Nanobody substitutions against the ribonuclease VapC

The nanobody covers a largely helical face of the bacterial ribonuclease VapC, where two helices form a hydrophobic patch bordered by charged side chains and short loops. Both the structures and the binding verdicts drawn from them are computed, not measured.

Target sequence: MNILVYAFREDCKDHEQYHTWLIDRLRGDEPVGYNGVIDSNFVRIVTQPKIFQPPSEPETAFTFLRDVRSAPVSTLVQEGPRHWEIFERLCLKAGARANLVPDAYIAALAMENGATLYTADRGFARFPGLRRQHPLEDI

Starting nanobody: QVQLQESGGGLVQAGGSLRLSCVASGRTLSYSRMVWFRQAPGKERKFVAAILIASIIYAESVKGRFTISRDNAKNTVHLQMNSLKPEDTAVYYCHSHSYSTGKHYWGKGTQVTVSS

Here is the predicted structure of the unmutated complex.
Amino acid sequence: MNILVYAFREDCKDHEQYHTWLIDRLRGDEPVGYNGVIDSNFVRIVTQPKIFQPPSEPETAFTFLRDVRSAPVSTLVQEGPRHWEIFERLCLKAGARANLVPDAYIAALAMENGATLYTADRGFARFPGLRRQHPLEDI
Amino acid sequence: QVQLQESGGGLVQAGGSLRLSCVASGRTLSYSRMVWFRQAPGKERKFVAAILIASIIYAESVKGRFTISRDNAKNTVHLQMNSLKPEDTAVYYCHSHSYSTGKHYWGKGTQVTVSS
């Protein structure tokens, strides 16, 4: 589950801690990457009535994303020339199938850009070479 | 239910200062985008300043003179208004837009009058 979801929905477990963590990162001096694939998945999840009741309205979700993306340290992270090779290698080595394929795509994006992926999803440990960190846990 | 209450308005001479406060009850302001608007008689409500999740935005006409801040411990947003001009005369409204629920809340407004 995307940590933006936890920072956004007040009814998520540990919402206050994720929200505080996100604010601290956005107010810091270290770049914070955003990407259309990650952000579109955020909108899909928070507007899903099977996941949240009531589901968020799309306007509310996009208002949150716009405000996050407008932070001075927010920077667009895009697929570069090596992304597809890294993505393929992760899928083949980690055996990524079906719902894990998008995770490999995101992992490759972070690796190509030399970024640390902040996630609460321990499933990202399967990707060799990915720098990852849980926002709320000891490193 | 969220209720917003503005205070700190009044009459002040040009060049003077005022500090507006907006106190929320019913929920914490840290999960909301907070905006000050102002409305002069017979005119449309205009944006003044906003404090977002990690950004602060000012209307060009108030940059360098006004400062918006948030005190989460007191559930309060402030607007420090310095170097006031007669054209700053308006009713000032506090607005809250919840990131989580999408709900919008407005205060009743506080009058600021700047005399020449």

Numbering runs sequentially along each chain, not by an antibody scheme. Every substitution is in the binder, and each variant is built on and compared with the best design so far.

1. The Ser30Gly/Gly102Lys variant's predicted grip on the target is looser than before. Ser30 in CDR1 makes a backbone hydrogen bond to target His19, while Gly102 in CDR3 only grazes target Thr60. The variant has no reliable pose, so extra flexibility at 30 and bulk or charge at 102 remain guesses. The starting design stays.

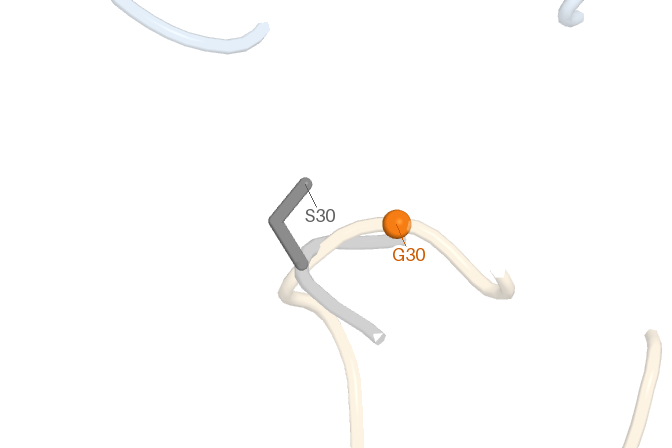
Ser30Gly laid onto the earlier pose, with the old side chain gray and the new orange; target residues, blue in close-ups, are too distant to be drawn here. Throughout, dashed lines are the polar contacts of just the one model drawn; a bond that most other predictions lack is treated as absent in the text.

2. Tyr31Ser/Ser55Ala seems to diminish predicted affinity. Tyr31 in CDR1 lies against target Glu10, His15, Glu16 and His19 and hydrogen-bonds to Glu16, whereas Ser55 in CDR2 is peripheral. No convincing complex emerges. Losing the ring's contacts is the likelier cause, though the pair cannot be separated, and neither is kept.

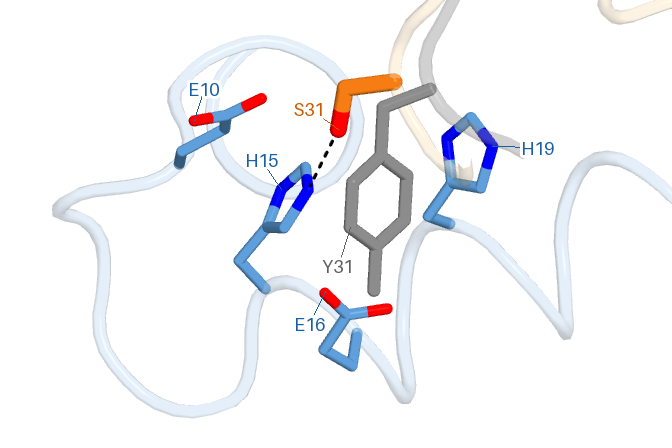
Tyr31Ser beside target Glu10, His15, Glu16 and His19.

3. Set against the best design so far, Ser30Tyr/Met34Asn is predicted to bind far better. Tyr30 keeps the backbone bond to target His19, adds packing against His19 and Ile23, and hydrogen-bonds to Thr20, as suits a ring with a polar tip. Position 34 makes no stable contact before or after, but could act by shaping CDR1. Neither can take sole credit, and both are carried forward.

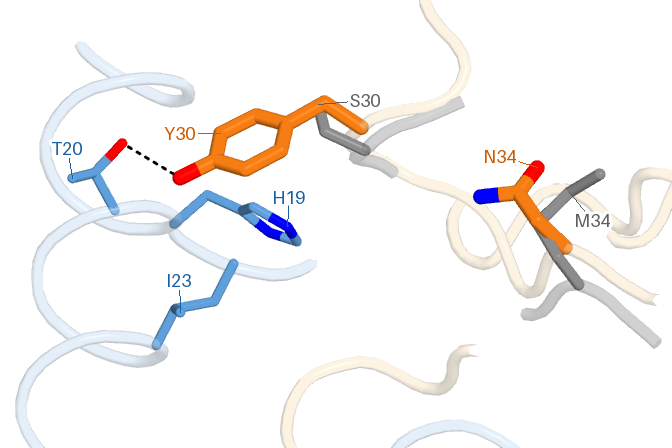
Ser30Tyr/Met34Asn with target His19, Thr20 and Ile23.

4. The bottom line on His97Arg/Ser100Asp is improved binding in the model. In CDR3, His97 only brushes target Thr63, whereas the longer Arg97 forms a salt bridge with Glu59. Asp100 retains the serine's packing and hydrogen bond at target Glu10 and adds a salt bridge to Arg9. The two ion pairs plausibly outweigh the aspartate's closeness to the acidic Glu10 and Asp11. Both substitutions are kept.

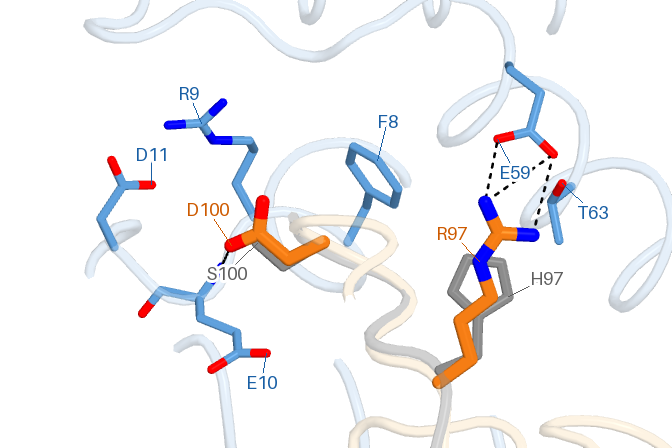
His97Arg/Ser100Asp with target Arg9, Glu10, Asp11, Glu59 and Thr63.

5. With Arg33Lys/Leu52Val, the computed effect on binding is impairment. Lys33 in CDR1 preserves the salt bridge to target Asp67 but loses the arginine's packing on Thr63. Val52 in CDR2 makes the same contacts as leucine, with target Arg27 and Asp67. This suggests that arginine's shape matters along with its charge, though the smaller valine may contribute. The pair is dropped.

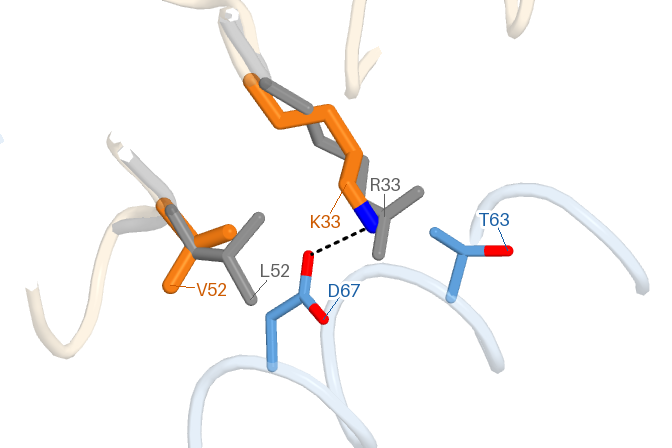
Arg33Lys/Leu52Val with target Thr63 and Asp67.

6. Under Arg33Tyr/Asp100Asn, predicted binding is far worse, and the variant is set aside. It cannot be placed with confidence, but neither neutral replacement could keep its predecessor's salt bridge, to target Asp67 and Arg9 respectively. Earlier designs dock with a neutral serine at 100, which casts more suspicion on position 33.

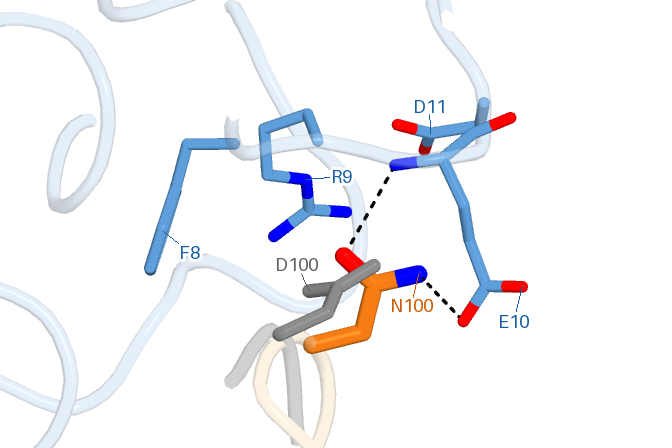
Asp100Asn beside target Phe8, Arg9, Glu10 and Asp11.

7. The Leu52His/Ile53Val variant's modelled hold on the target is weaker than before. His52 reproduces the leucine's contacts. Ile53 in CDR2 sits in the hydrophobic patch; valine there keeps target Phe64 and Asp67 and picks up Leu22, but gives up His19, Ile23 and a backbone bond to target Arg27. Binder Arg33 also leaves Thr63. Valine may be too small for the patch, and neither substitution is retained.

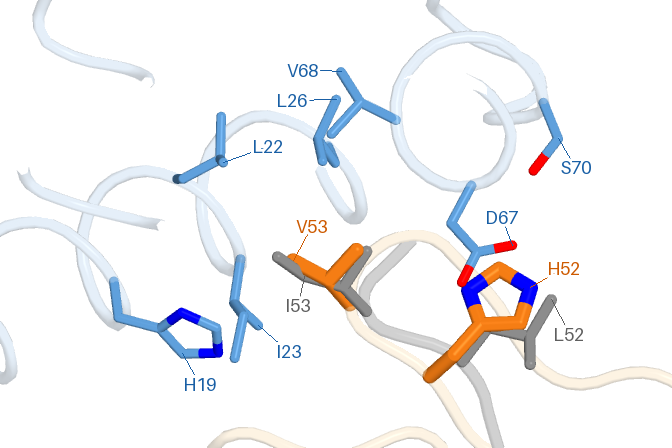
Leu52His/Ile53Val with target His19, Leu22, Ile23 and Asp67.

8. Thr28Asn/Tyr30Ser/Ile53Leu seems to leave predicted affinity intact. Position 28 in CDR1 has no lasting contact either way, and Ser30 keeps only the backbone bond to target His19. Leu53 trades target His19 and Arg27 for Leu26 and Val68, a more hydrophobic setting. Gains and losses may cancel, or all may be small. The best design so far stands.

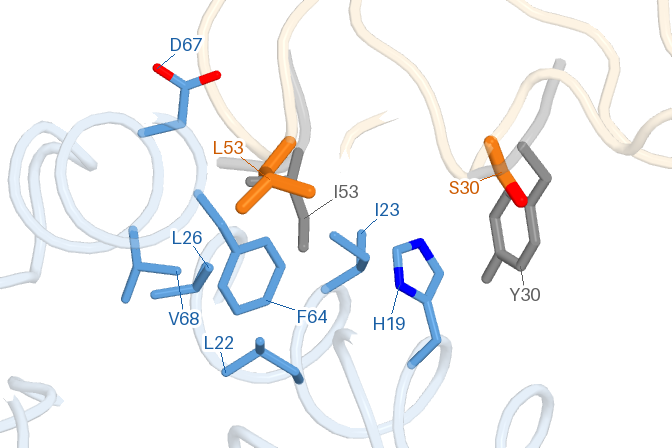
Tyr30Ser/Ile53Leu with target His19, Ile23, Leu26, Phe64 and Val68.

9. Tyr30Gln/Tyr99Trp is judged far worse in computed binding than the best design so far. Tyr99 in CDR3 packs against target Phe64 and Asp67 and hydrogen-bonds to Asp67; tryptophan is bulkier and lacks the hydroxyl. No dependable pose is found. Since a variant without the ring at 30 has just held its own, position 99 is the stronger suspect. Both tyrosines stay.

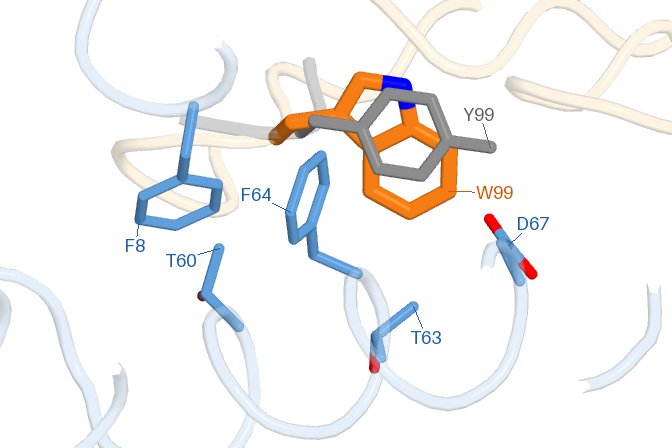
Tyr99Trp among target Phe8, Thr60, Thr63, Phe64 and Asp67.

10. For Tyr30Arg/Tyr99Leu, the upshot is much poorer predicted binding, again without a trustworthy pose. Leucine could offer target Phe64 a hydrophobic surface, but its side chain cannot hydrogen-bond to Asp67. The hydroxyl missing from both replacements at 99 may therefore matter, although arginine at 30 confounds the comparison. The variant is discarded.

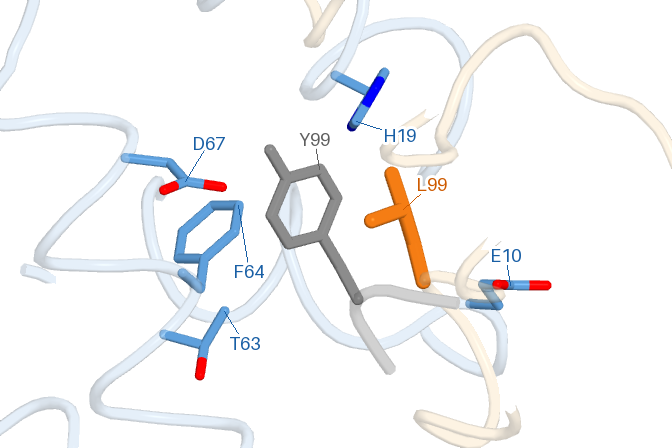
Tyr99Leu laid onto the earlier pose, near target Thr63, Phe64 and Asp67.

11. Arg33Lys/Ile53Asp brings a severe impairment of modelled binding and is not kept. The complex is too uncertain to read contacts from. Lys33 has already appeared in a docked variant, so suspicion falls on Asp53, which would put a negative charge against target Ile23 and Phe64 and beside the acidic Asp67.

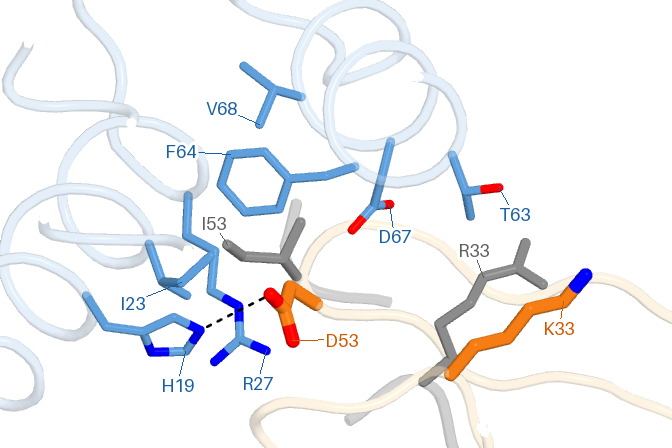
Arg33Lys/Ile53Asp with target Ile23, Thr63, Phe64 and Asp67.

12. Under Ile53Val/Gly102Lys, binding is predicted to be far worse, with no credible placement on the target. Each substitution has appeared in an earlier losing variant. Thinner packing in the hydrophobic patch may combine with a long, charged side chain where glycine skims target Thr60. Neither goes forward.

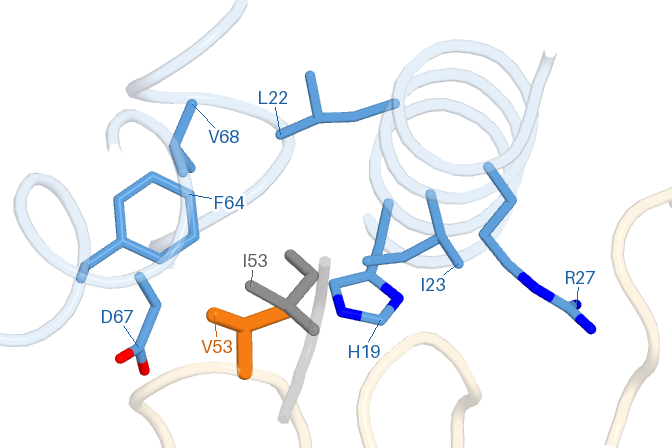
Ile53Val among target His19, Leu22, Ile23, Phe64 and Val68.

13. The Tyr31Asn/Ile53Phe variant's predicted grip is about the same as before. Asn31 loses target His15 and Glu16 but hydrogen-bonds to Glu10 and the Phe8 backbone. Binder Tyr30 shifts from Thr20 and Ile23 to cover His15 and Glu16. Phe53 spreads over target His19, Leu22, Ile23, Leu26, Phe64 and Val68, so the patch apparently accepts a larger hydrophobe. With no net gain, the design is unchanged.

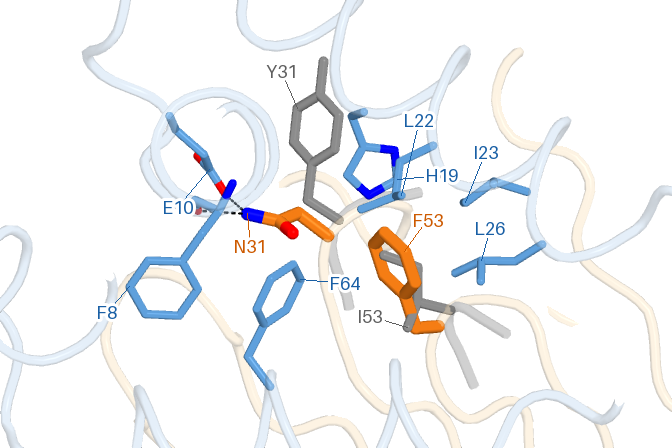
Tyr31Asn/Ile53Phe with target Phe8, Glu10, His19, Leu22, Ile23, Leu26 and Phe64.

14. Tyr31Phe/Ile53Thr/Asp100Ser seems to cut predicted affinity sharply, and no pose is well supported. Position 31 loses its hydroxyl, 53 becomes small and polar against target Ile23 and Phe64, and 100 can no longer form a salt bridge with target Arg9. Threonine fits the pattern of smaller residues faring poorly at 53, but any of the three may contribute. All are dropped.

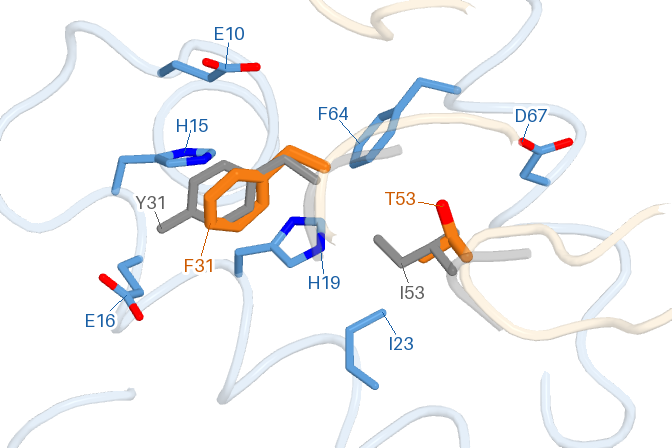
Tyr31Phe/Ile53Thr with target Glu10, His15, Glu16, His19, Ile23 and Phe64.

15. Compared with the best design so far, Ser32Gly/Ile53Leu/Ser55Thr is predicted to bind better. Leu53 again gains target Leu26 and Val68 while keeping Ile23, Phe64 and Asp67, and binder Tyr99 adds Thr63. Position 32 in CDR1 has no persistent contact, and Thr55 only skirts target Ser70, Ala71 and Pro72. Similar leucine contacts bring no net gain in variant 8, so subtler loop adjustments may help. All three are carried forward.

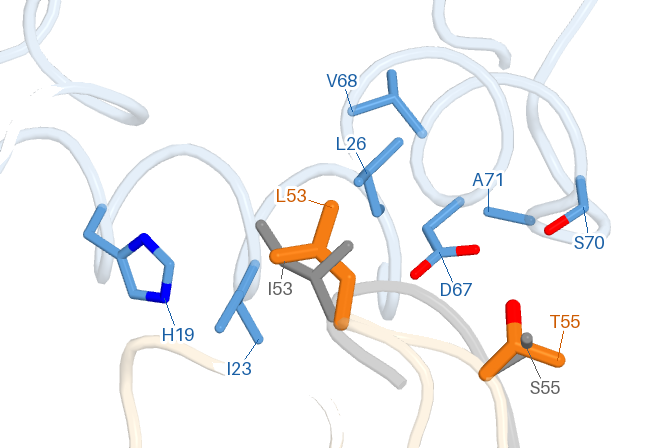
Ile53Leu/Ser55Thr with target Ile23, Leu26, Val68, Ser70 and Ala71.

16. The verdict on Thr28Asn/Tyr30Ser is that predicted binding is essentially unaffected. Position 28 still makes no steady contact. Ser30 keeps the backbone bond to target His19 but loses the tyrosine's packing on His19, Thr20 and Ile23 and its hydrogen bond to Thr20. The ring thus appears dispensable here, which cautions against crediting it alone for variant 3. The pair is not adopted.

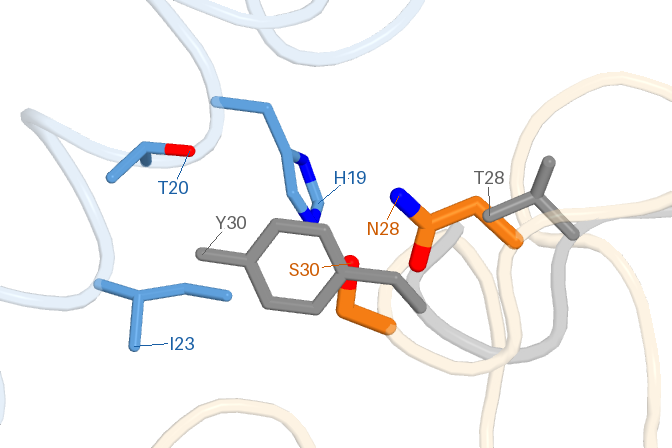
Thr28Asn/Tyr30Ser with target His19, Thr20 and Ile23.

The best design overall is variant 15, carrying Ser30Tyr/Ser32Gly/Met34Asn/Ile53Leu/Ser55Thr/His97Arg/Ser100Asp. It is predicted to bind far better than the starting nanobody, with a moderately confident interface.

Final sequence: QVQLQESGGGLVQAGGSLRLSCVASGRTLYYGRNVWFRQAPGKERKFVAAILLATIIYAESVKGRFTISRDNAKNTVHLQMNSLKPEDTAVYYCHSRSYDTGKHYWGKGTQVTVSS

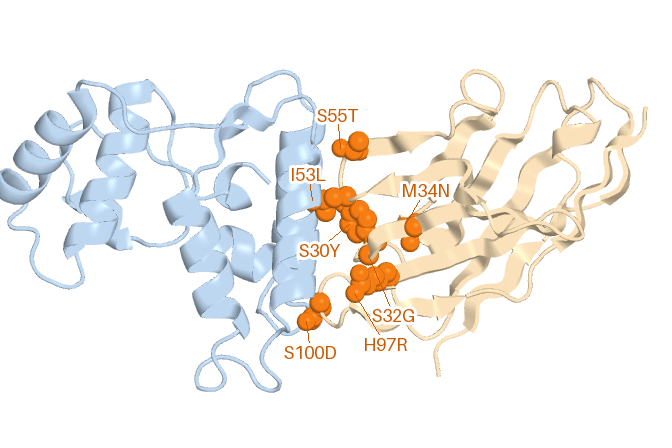
The final complex, with the target pale blue, the binder pale orange and side chains that differ from the start as orange spheres.

The predictions favor a substantial hydrophobe at binder position 53 to fill the target patch around Ile23, Leu26, Phe64 and Val68: leucine, with isoleucine and phenylalanine also accommodated. They favor binder Arg33 and Tyr99 converging on target Asp67, and complementary charges at the rim, where binder Arg27, Arg97 and Asp100 meet target Glu10, Glu59 and Arg9 respectively. Binder position 31 suits tyrosine, or asparagine alongside Phe53, while 30 accepts tyrosine or serine.

They disfavor small or polar residues at 53, lysine at 102, and the replacements tried for Arg33 and Tyr99. Because every variant combines substitutions, these preferences are inferences, and residues without steady contacts, such as binder Gly32 and Asn34, may still matter.